Q: The target is an actinomycete protein resembling coenzyme F420-dependent N5,N10-methylene tetrahydromethanopterin reductase, possibly just one domain of it.

Its sequence is: MGQSAAPGATPPSVLVSAVGPAMLRIAGELADGTVTVWTTPETVADYIGPTLTRAASAAGRPVPRIVATVVASVTADVGGVRQQVADQMGFAAQFASYRSMFDRQRMSGLHETVVAGDETAVARAVRRYAAAGVTELLVSPVGSEKDVMRTIGLLASVRDET

The starting design, a 70-residue minibinder, is: MKIRLPSKSKPRSNAELDDNNILRVYDLDGELLFEADISDDADEADGVYVFDPDDDEEYISSYSLSDLRR

How do the two sit together?

A: Every structure and outcome here is computed, and none is measured. The binder's first strand pairs with the target's backbone at Thr135, Leu137 and Val139, and its fifth strand pairs with the target's Ser13, Leu15 and Ser17. The binder's fourth strand and the loop after it reach the target's helix around Met23 and Ile26, and on to Phe95, Ser97 and Tyr98.

Q: The first step changes binder arginine 4 to lysine. The arginine forms a salt bridge with target Glu136, rests on Leu138 and lies near the like-charged Arg65. Is the binder predicted to become less sticky?

A: No, about equally sticky. Lysine keeps the salt bridge and the strand pairing, and easing the close approach to Arg65 brings no evident gain. The starting design remains the running best.

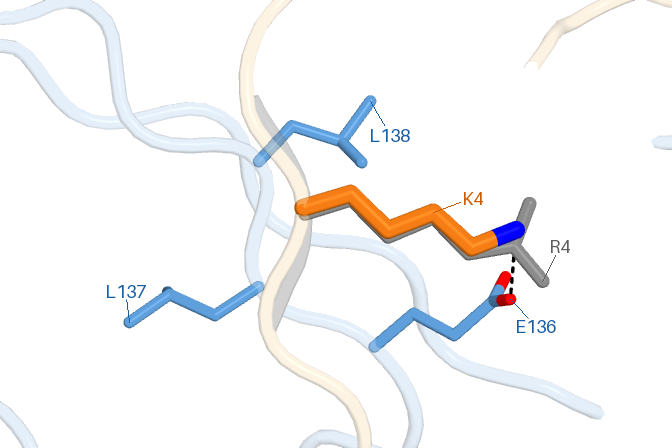
Binder arginine 4 to lysine, with the old side chain gray, the new one orange and target Glu136, Leu137 and Leu138 blue. Each close-up shows one of several predicted models, with close polar atoms joined by dashes; the text goes by what most predictions agree on, which may be fewer bonds.

Q: Binder Asp54 only grazes target Thr10. With aspartate 54 to asparagine, is less affinity predicted than for the running best?

A: No, about the same. Asparagine makes no lasting contact, so the charge at this edge probably matters little. The replacement is dropped.

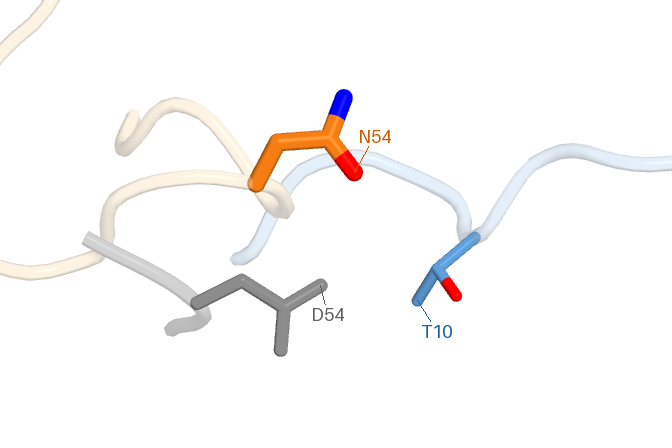
Aspartate 54 to asparagine, beside target Thr10.

Q: Next come alanine 45 to glycine, aspartate 46 to serine and serine 62 to alanine together. Ala45 touches target Phe95 and Tyr98, Asp46 touches Ser17 and Met23 and hydrogen-bonds to the Val19 backbone, and Ser62 has no steady partner. Summarise the predicted consequence.

A: Essentially unaltered binding, and none is kept. The Gly45 backbone hydrogen-bonds to target Tyr98, Ser46 only brushes Ser17 and Met23, and Ala62 stays clear. Gains and losses may cancel.

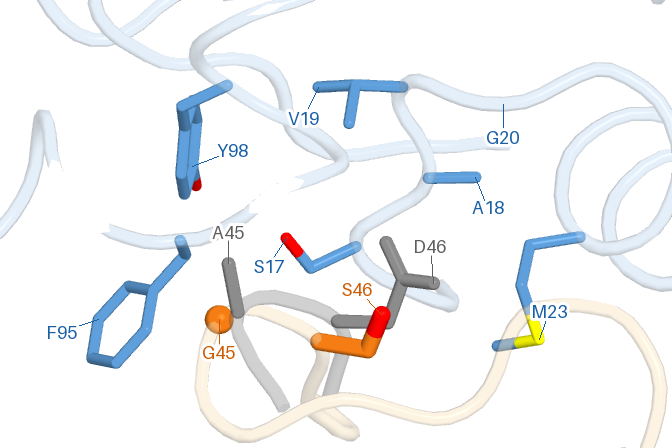
Aspartate 46 to serine and alanine 45 to glycine, near target Ser17, Val19, Met23, Phe95 and Tyr98.

Q: Take methionine 1 to phenylalanine, arginine 4 to glycine and aspartate 29 to glutamine. Met1 nestles among target Val126, Tyr129, Ala130 and residues 134 to 137, Arg4 bridges to Glu136, and Asp29 has no steady contact. Is the set predicted to hurt or help?

A: Neither, so it is set aside. Phe1 covers part of the same hydrophobic patch, and Gln29 stays free. Gly4 loses the salt bridge but keeps its backbone bonds to target Leu137 and Val139, which suggests the backbone does the main work there.

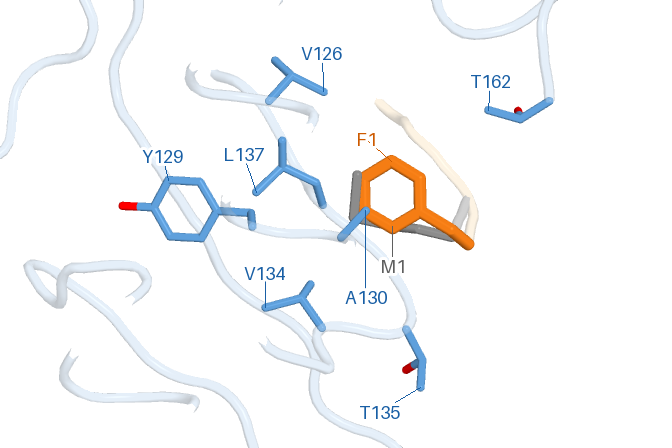
Methionine 1 to phenylalanine, among target Val126, Tyr129, Ala130, Val134 and Leu137.

Q: Binder Tyr49, in the fifth strand, pairs with target Leu15 and lies against Leu15, Ser17 and Val35. With tyrosine 49 to tryptophan, is modelled binding tightened or loosened?

A: Tightened greatly, and this becomes the running best. Tryptophan keeps the pairing and the Val35 contact, reaches target Thr69 and hydrogen-bonds to Ser17. The larger ring probably covers this face of the target's sheet more fully.

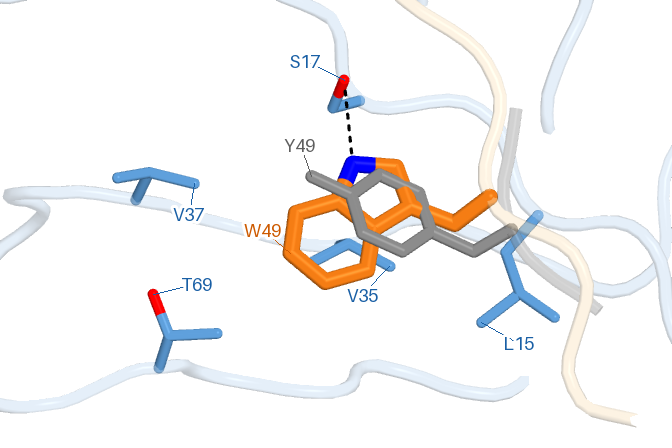
Tyrosine 49 to tryptophan, with target Leu15, Ser17, Val35 and Thr69.

Q: Now proline 11 to lysine, tryptophan 49 to phenylalanine and proline 53 to serine. Binder Pro11 has no steady contact, Trp49 sits as just described, and Pro53 rests on the target's Thr10 and Pro11. Is the binder predicted to become less sticky?

A: Yes, much less, so the running best stands. Phe49 loses target Thr69 and the bond to Ser17, Ser53 merely skims the target, and Lys11 stays clear. The smaller ring is a plausible cause, but losing the prolines' rigidity could also contribute.

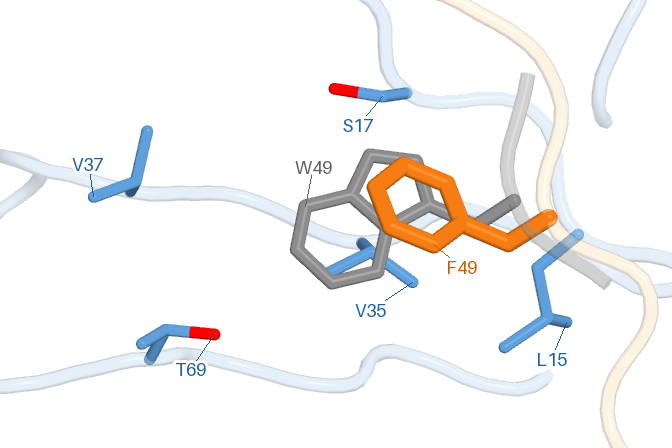
Tryptophan 49 to phenylalanine, with target Leu15, Ser17, Val35 and Thr69.

Q: Binder Phe34, in the fourth strand, lies against target Val14, Val16, Leu30 and Ala31. With phenylalanine 34 to methionine, is less affinity predicted?

A: Yes, less, and phenylalanine stays. Methionine reaches the same residues, though binder Trp49 loses its bond to Ser17. A flat, rigid ring may fill this hydrophobic patch better than a flexible chain.

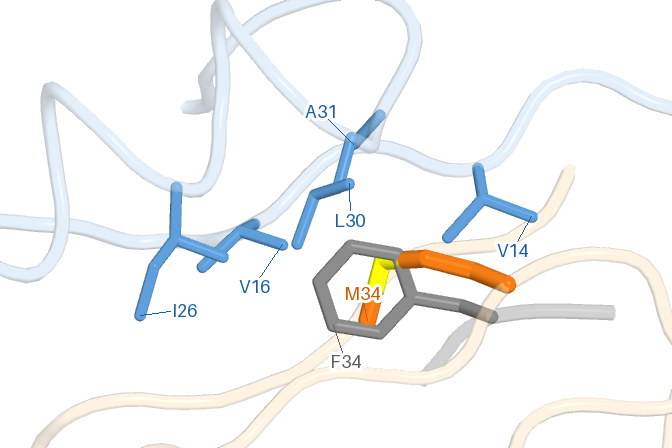
Phenylalanine 34 to methionine, among target Val14, Val16, Leu30 and Ala31.

Q: Binder Asp52, in the fifth strand, rests against target Pro12. Summarise the predicted consequence of aspartate 52 to glutamate.

A: Reduced binding, so it is not kept. Glutamate only just reaches Pro12. With the charge unchanged, the shorter side chain presumably fits better.

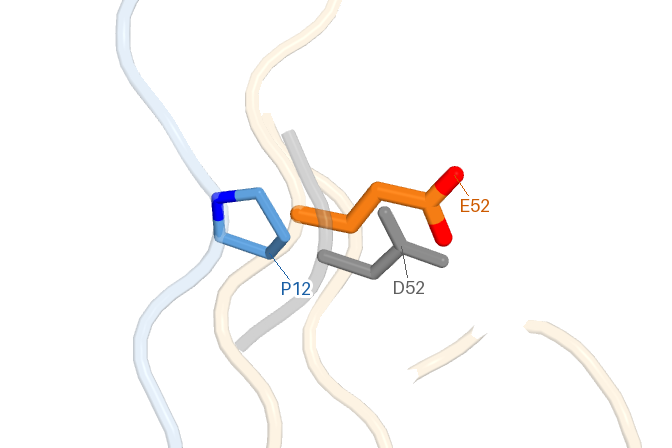
Aspartate 52 to glutamate, beside target Pro12.

Q: In the running best, the binder's loop residue Glu44 has no steady contact. Is glutamate 44 to proline predicted to hurt or help?

A: It hurts, and is dropped. Proline touches target Phe95, but binder Asp46 loses Val19 and Met23, and Trp49 loses its bond to Ser17. Proline's constrained backbone may shift the loop.

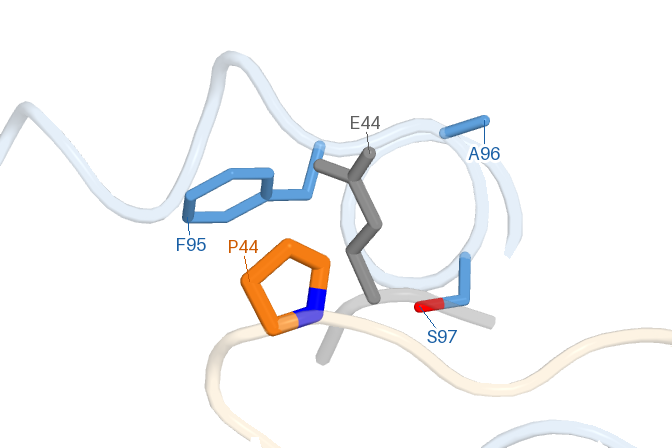
Glutamate 44 to proline, near target Phe95, Ala96 and Ser97.

Q: Binder Arg4 now pairs with target Leu137 and Val139 and leans on Leu138. With arginine 4 to valine, is modelled binding tightened or loosened?

A: Seemingly neither, so arginine stays. Valine keeps all those contacts. As with lysine and glycine, the backbone pairing appears to matter more than the side chain.

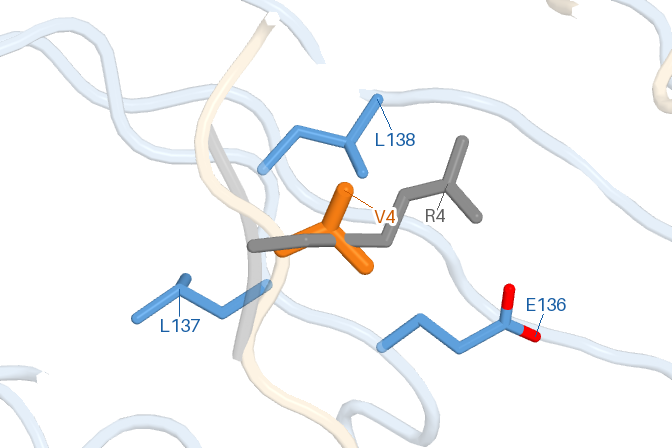
Arginine 4 to valine, with target Glu136, Leu137 and Leu138.

Q: Consider proline 6 to leucine, aspartate 46 to serine and glycine 47 to serine. Pro6 touches target Val139 and Ser140, Asp46 bonds to the Val19 backbone and touches Met23, and Gly47 pairs with Ser17. Is the binder predicted to become less sticky?

A: No, stickier, and all three enter the running best. Leu6 lies on target Leu138 and makes a backbone bond with Val139, plausibly because it has the amide hydrogen that proline lacks. Ser46 bonds to the Ser17 backbone and still touches Met23, while Ser47 keeps the pairing. No single replacement can take the credit. Binder Trp49 loses its bond to Ser17, so that bond seems dispensable.

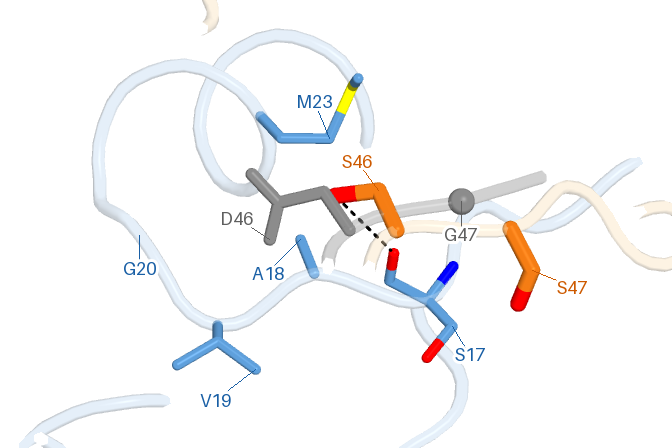
Aspartate 46 to serine and glycine 47 to serine, with target Ser17, Val19 and Met23.

Q: Binder Phe51, in the fifth strand, pairs with target Ser13 and lies across Leu15, Val35, Val67 and Leu138. With phenylalanine 51 to isoleucine, is less affinity predicted?

A: Yes, far less, and phenylalanine stays. Isoleucine keeps the pairing, but of that patch it reaches only Leu15. It seems too short to span the target's hydrophobic sheet surface.

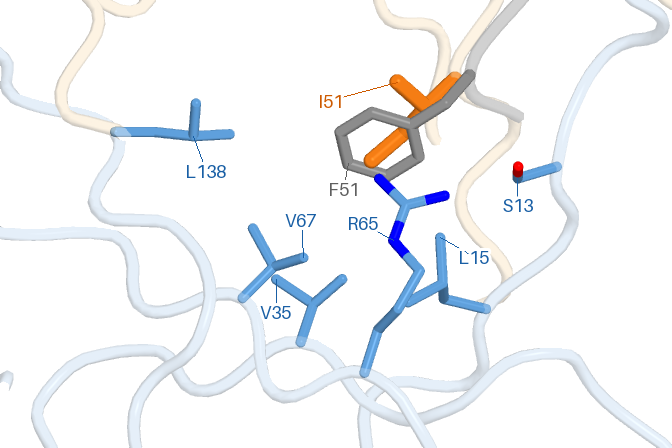
Phenylalanine 51 to isoleucine, with target Ser13, Leu15, Val35, Val67 and Leu138.

Q: Binder Lys2 pairs with target Thr135 and Leu137 and lies along Glu136. Summarise the predicted consequence of lysine 2 to tyrosine.

A: Much the same binding, and the running best stands. Tyrosine makes the same contacts, so a positive charge appears unnecessary here.

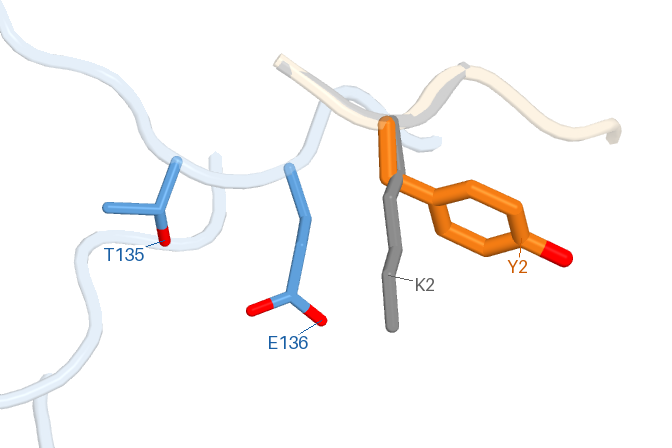
Lysine 2 to tyrosine, beside target Thr135 and Glu136.

Q: Binder Asp29 sits in a loop with no steady contact. Is aspartate 29 to glutamine, on its own, predicted to hurt or help?

A: Neither, and it is not kept. Glutamine finds no partner either, as suits a position outside the interface.

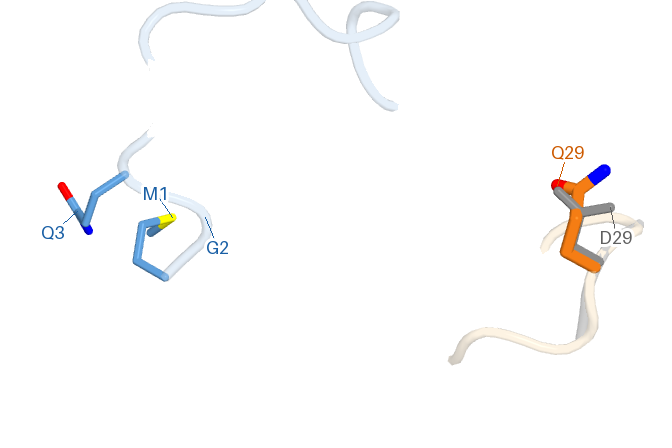
Aspartate 29 to glutamine, with the target's Met1, Gly2 and Gln3.

Q: Return to binder Lys2, paired with target Thr135 and Leu137 and touching Glu136. With lysine 2 to asparagine, is modelled binding tightened or loosened?

A: Seemingly neither, so lysine stays. Asparagine keeps those contacts, though binder Ile3 slips off target Arg159. Charged, aromatic and small polar side chains all serve, probably because the backbone provides the grip.

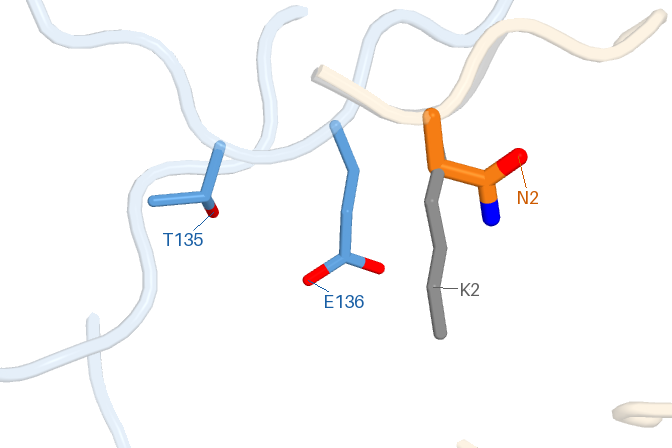
Lysine 2 to asparagine, beside target Thr135 and Glu136.

Q: Binder Asp29 still has no lasting partner. With aspartate 29 to asparagine, is the binder predicted to become less sticky?

A: No, about equally sticky, and aspartate stays. Asparagine also makes no steady contact, and small shifts elsewhere have no evident effect.

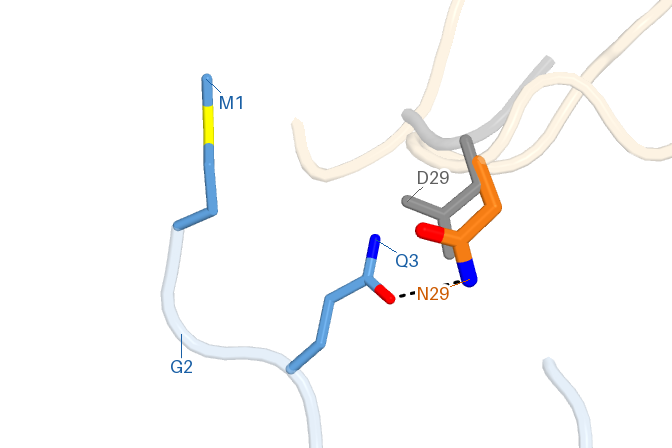
Aspartate 29 to asparagine, with the target's Met1, Gly2 and Gln3.

Q: Binder Val25, in the third strand, touches target Val14. With valine 25 to leucine, is less affinity predicted?

A: No, about the same, so it is dropped. Leucine also touches Val14, while binder Phe34 loses Val16. The extra bulk seems to add nothing.

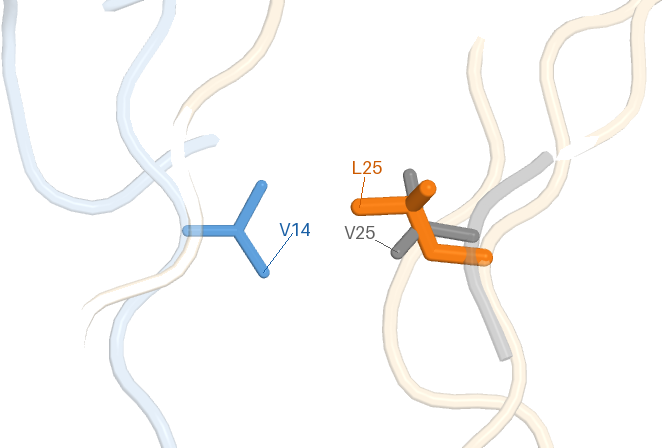
Valine 25 to leucine, beside target Val14.

Q: Now aspartate 29 to asparagine, glutamate 44 to proline and tryptophan 49 to tyrosine. Asp29 is free, Glu44 now touches target Phe95, and Trp49 pairs with Leu15 and covers Val35 and Thr69. Summarise the predicted consequence.

A: Reduced binding, and none is kept. Asn29 stays free, Pro44 touches Phe95, and Tyr49 meets Ser17 and Val35 but misses Thr69. Both Pro44 and Tyr49 fared worse in earlier single comparisons, so either or both may be responsible.

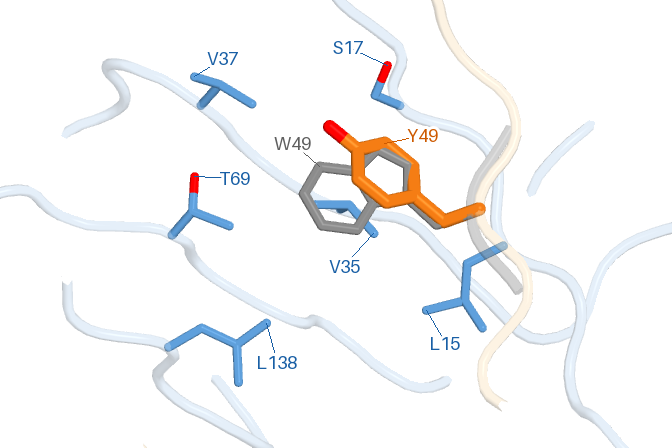
Tryptophan 49 to tyrosine, with target Leu15, Ser17, Val35 and Thr69.

Q: Binder Val48, in the fifth strand, only brushes target Val14 and Leu15. Is valine 48 to tyrosine predicted to hurt or help?

A: It hurts badly, and valine stays. Tyrosine just grazes target Leu15 and Val16, while binder Ser46 loses Ser17 and Met23, and Asp52 loses Pro12. Its own contacts hardly explain so large a drop, but the bulky ring may unseat the strand.

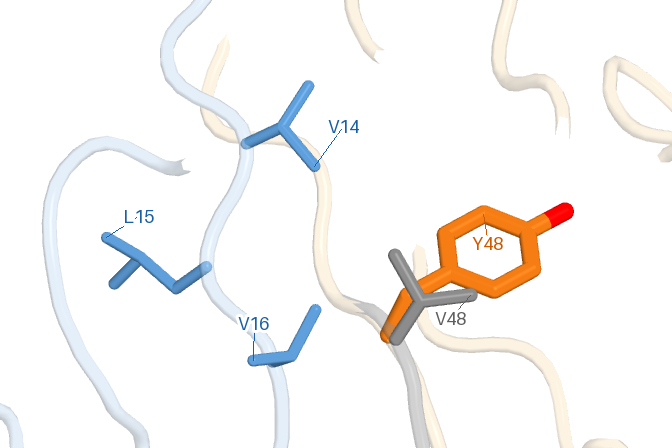
Valine 48 to tyrosine, near target Val14, Leu15 and Val16.

Q: Which design is best overall?

A: The one carrying tyrosine 49 to tryptophan, proline 6 to leucine, aspartate 46 to serine and glycine 47 to serine. It is predicted to bind far better than the start, with a confidently modelled interface.

Its sequence is: MKIRLLSKSKPRSNAELDDNNILRVYDLDGELLFEADISDDADEASSVWVFDPDDDEEYISSYSLSDLRR

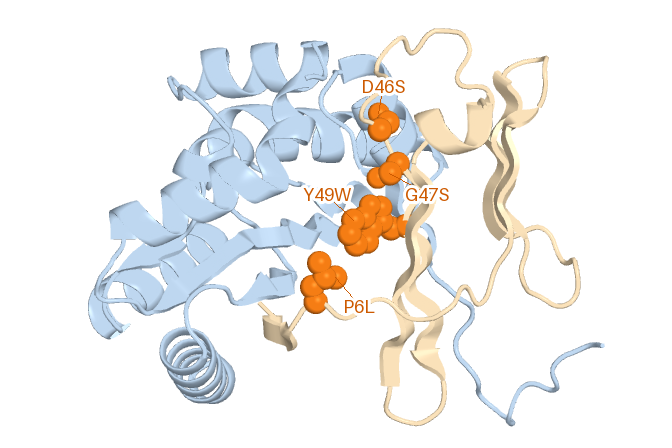
The final complex, with the target pale blue, the binder pale orange and the side chains that differ from the start as orange spheres.

Q: What does this target want from a binder?

A: The predictions favor two paired strands, one along target Thr135 to Val139 and one along Ser13 to Ser17, backed by large aromatic side chains. On the binder, that means tryptophan at 49 to reach target Val35 and Thr69, phenylalanine at 51 across Leu15, Val35, Val67 and Leu138, and phenylalanine at 34 against Val14, Val16, Leu30 and Ala31. They also favor Leu6, Ser46 and Ser47 as a group, and the short aspartate at 52.

Binder positions 2 and 4 appear to need mainly their backbone bonds, and the replacements tried at 25, 29 and 54 make little difference. The predictions argue against shrinking the aromatic anchors or making them flexible, putting proline at 44, and placing a bulky ring at 48.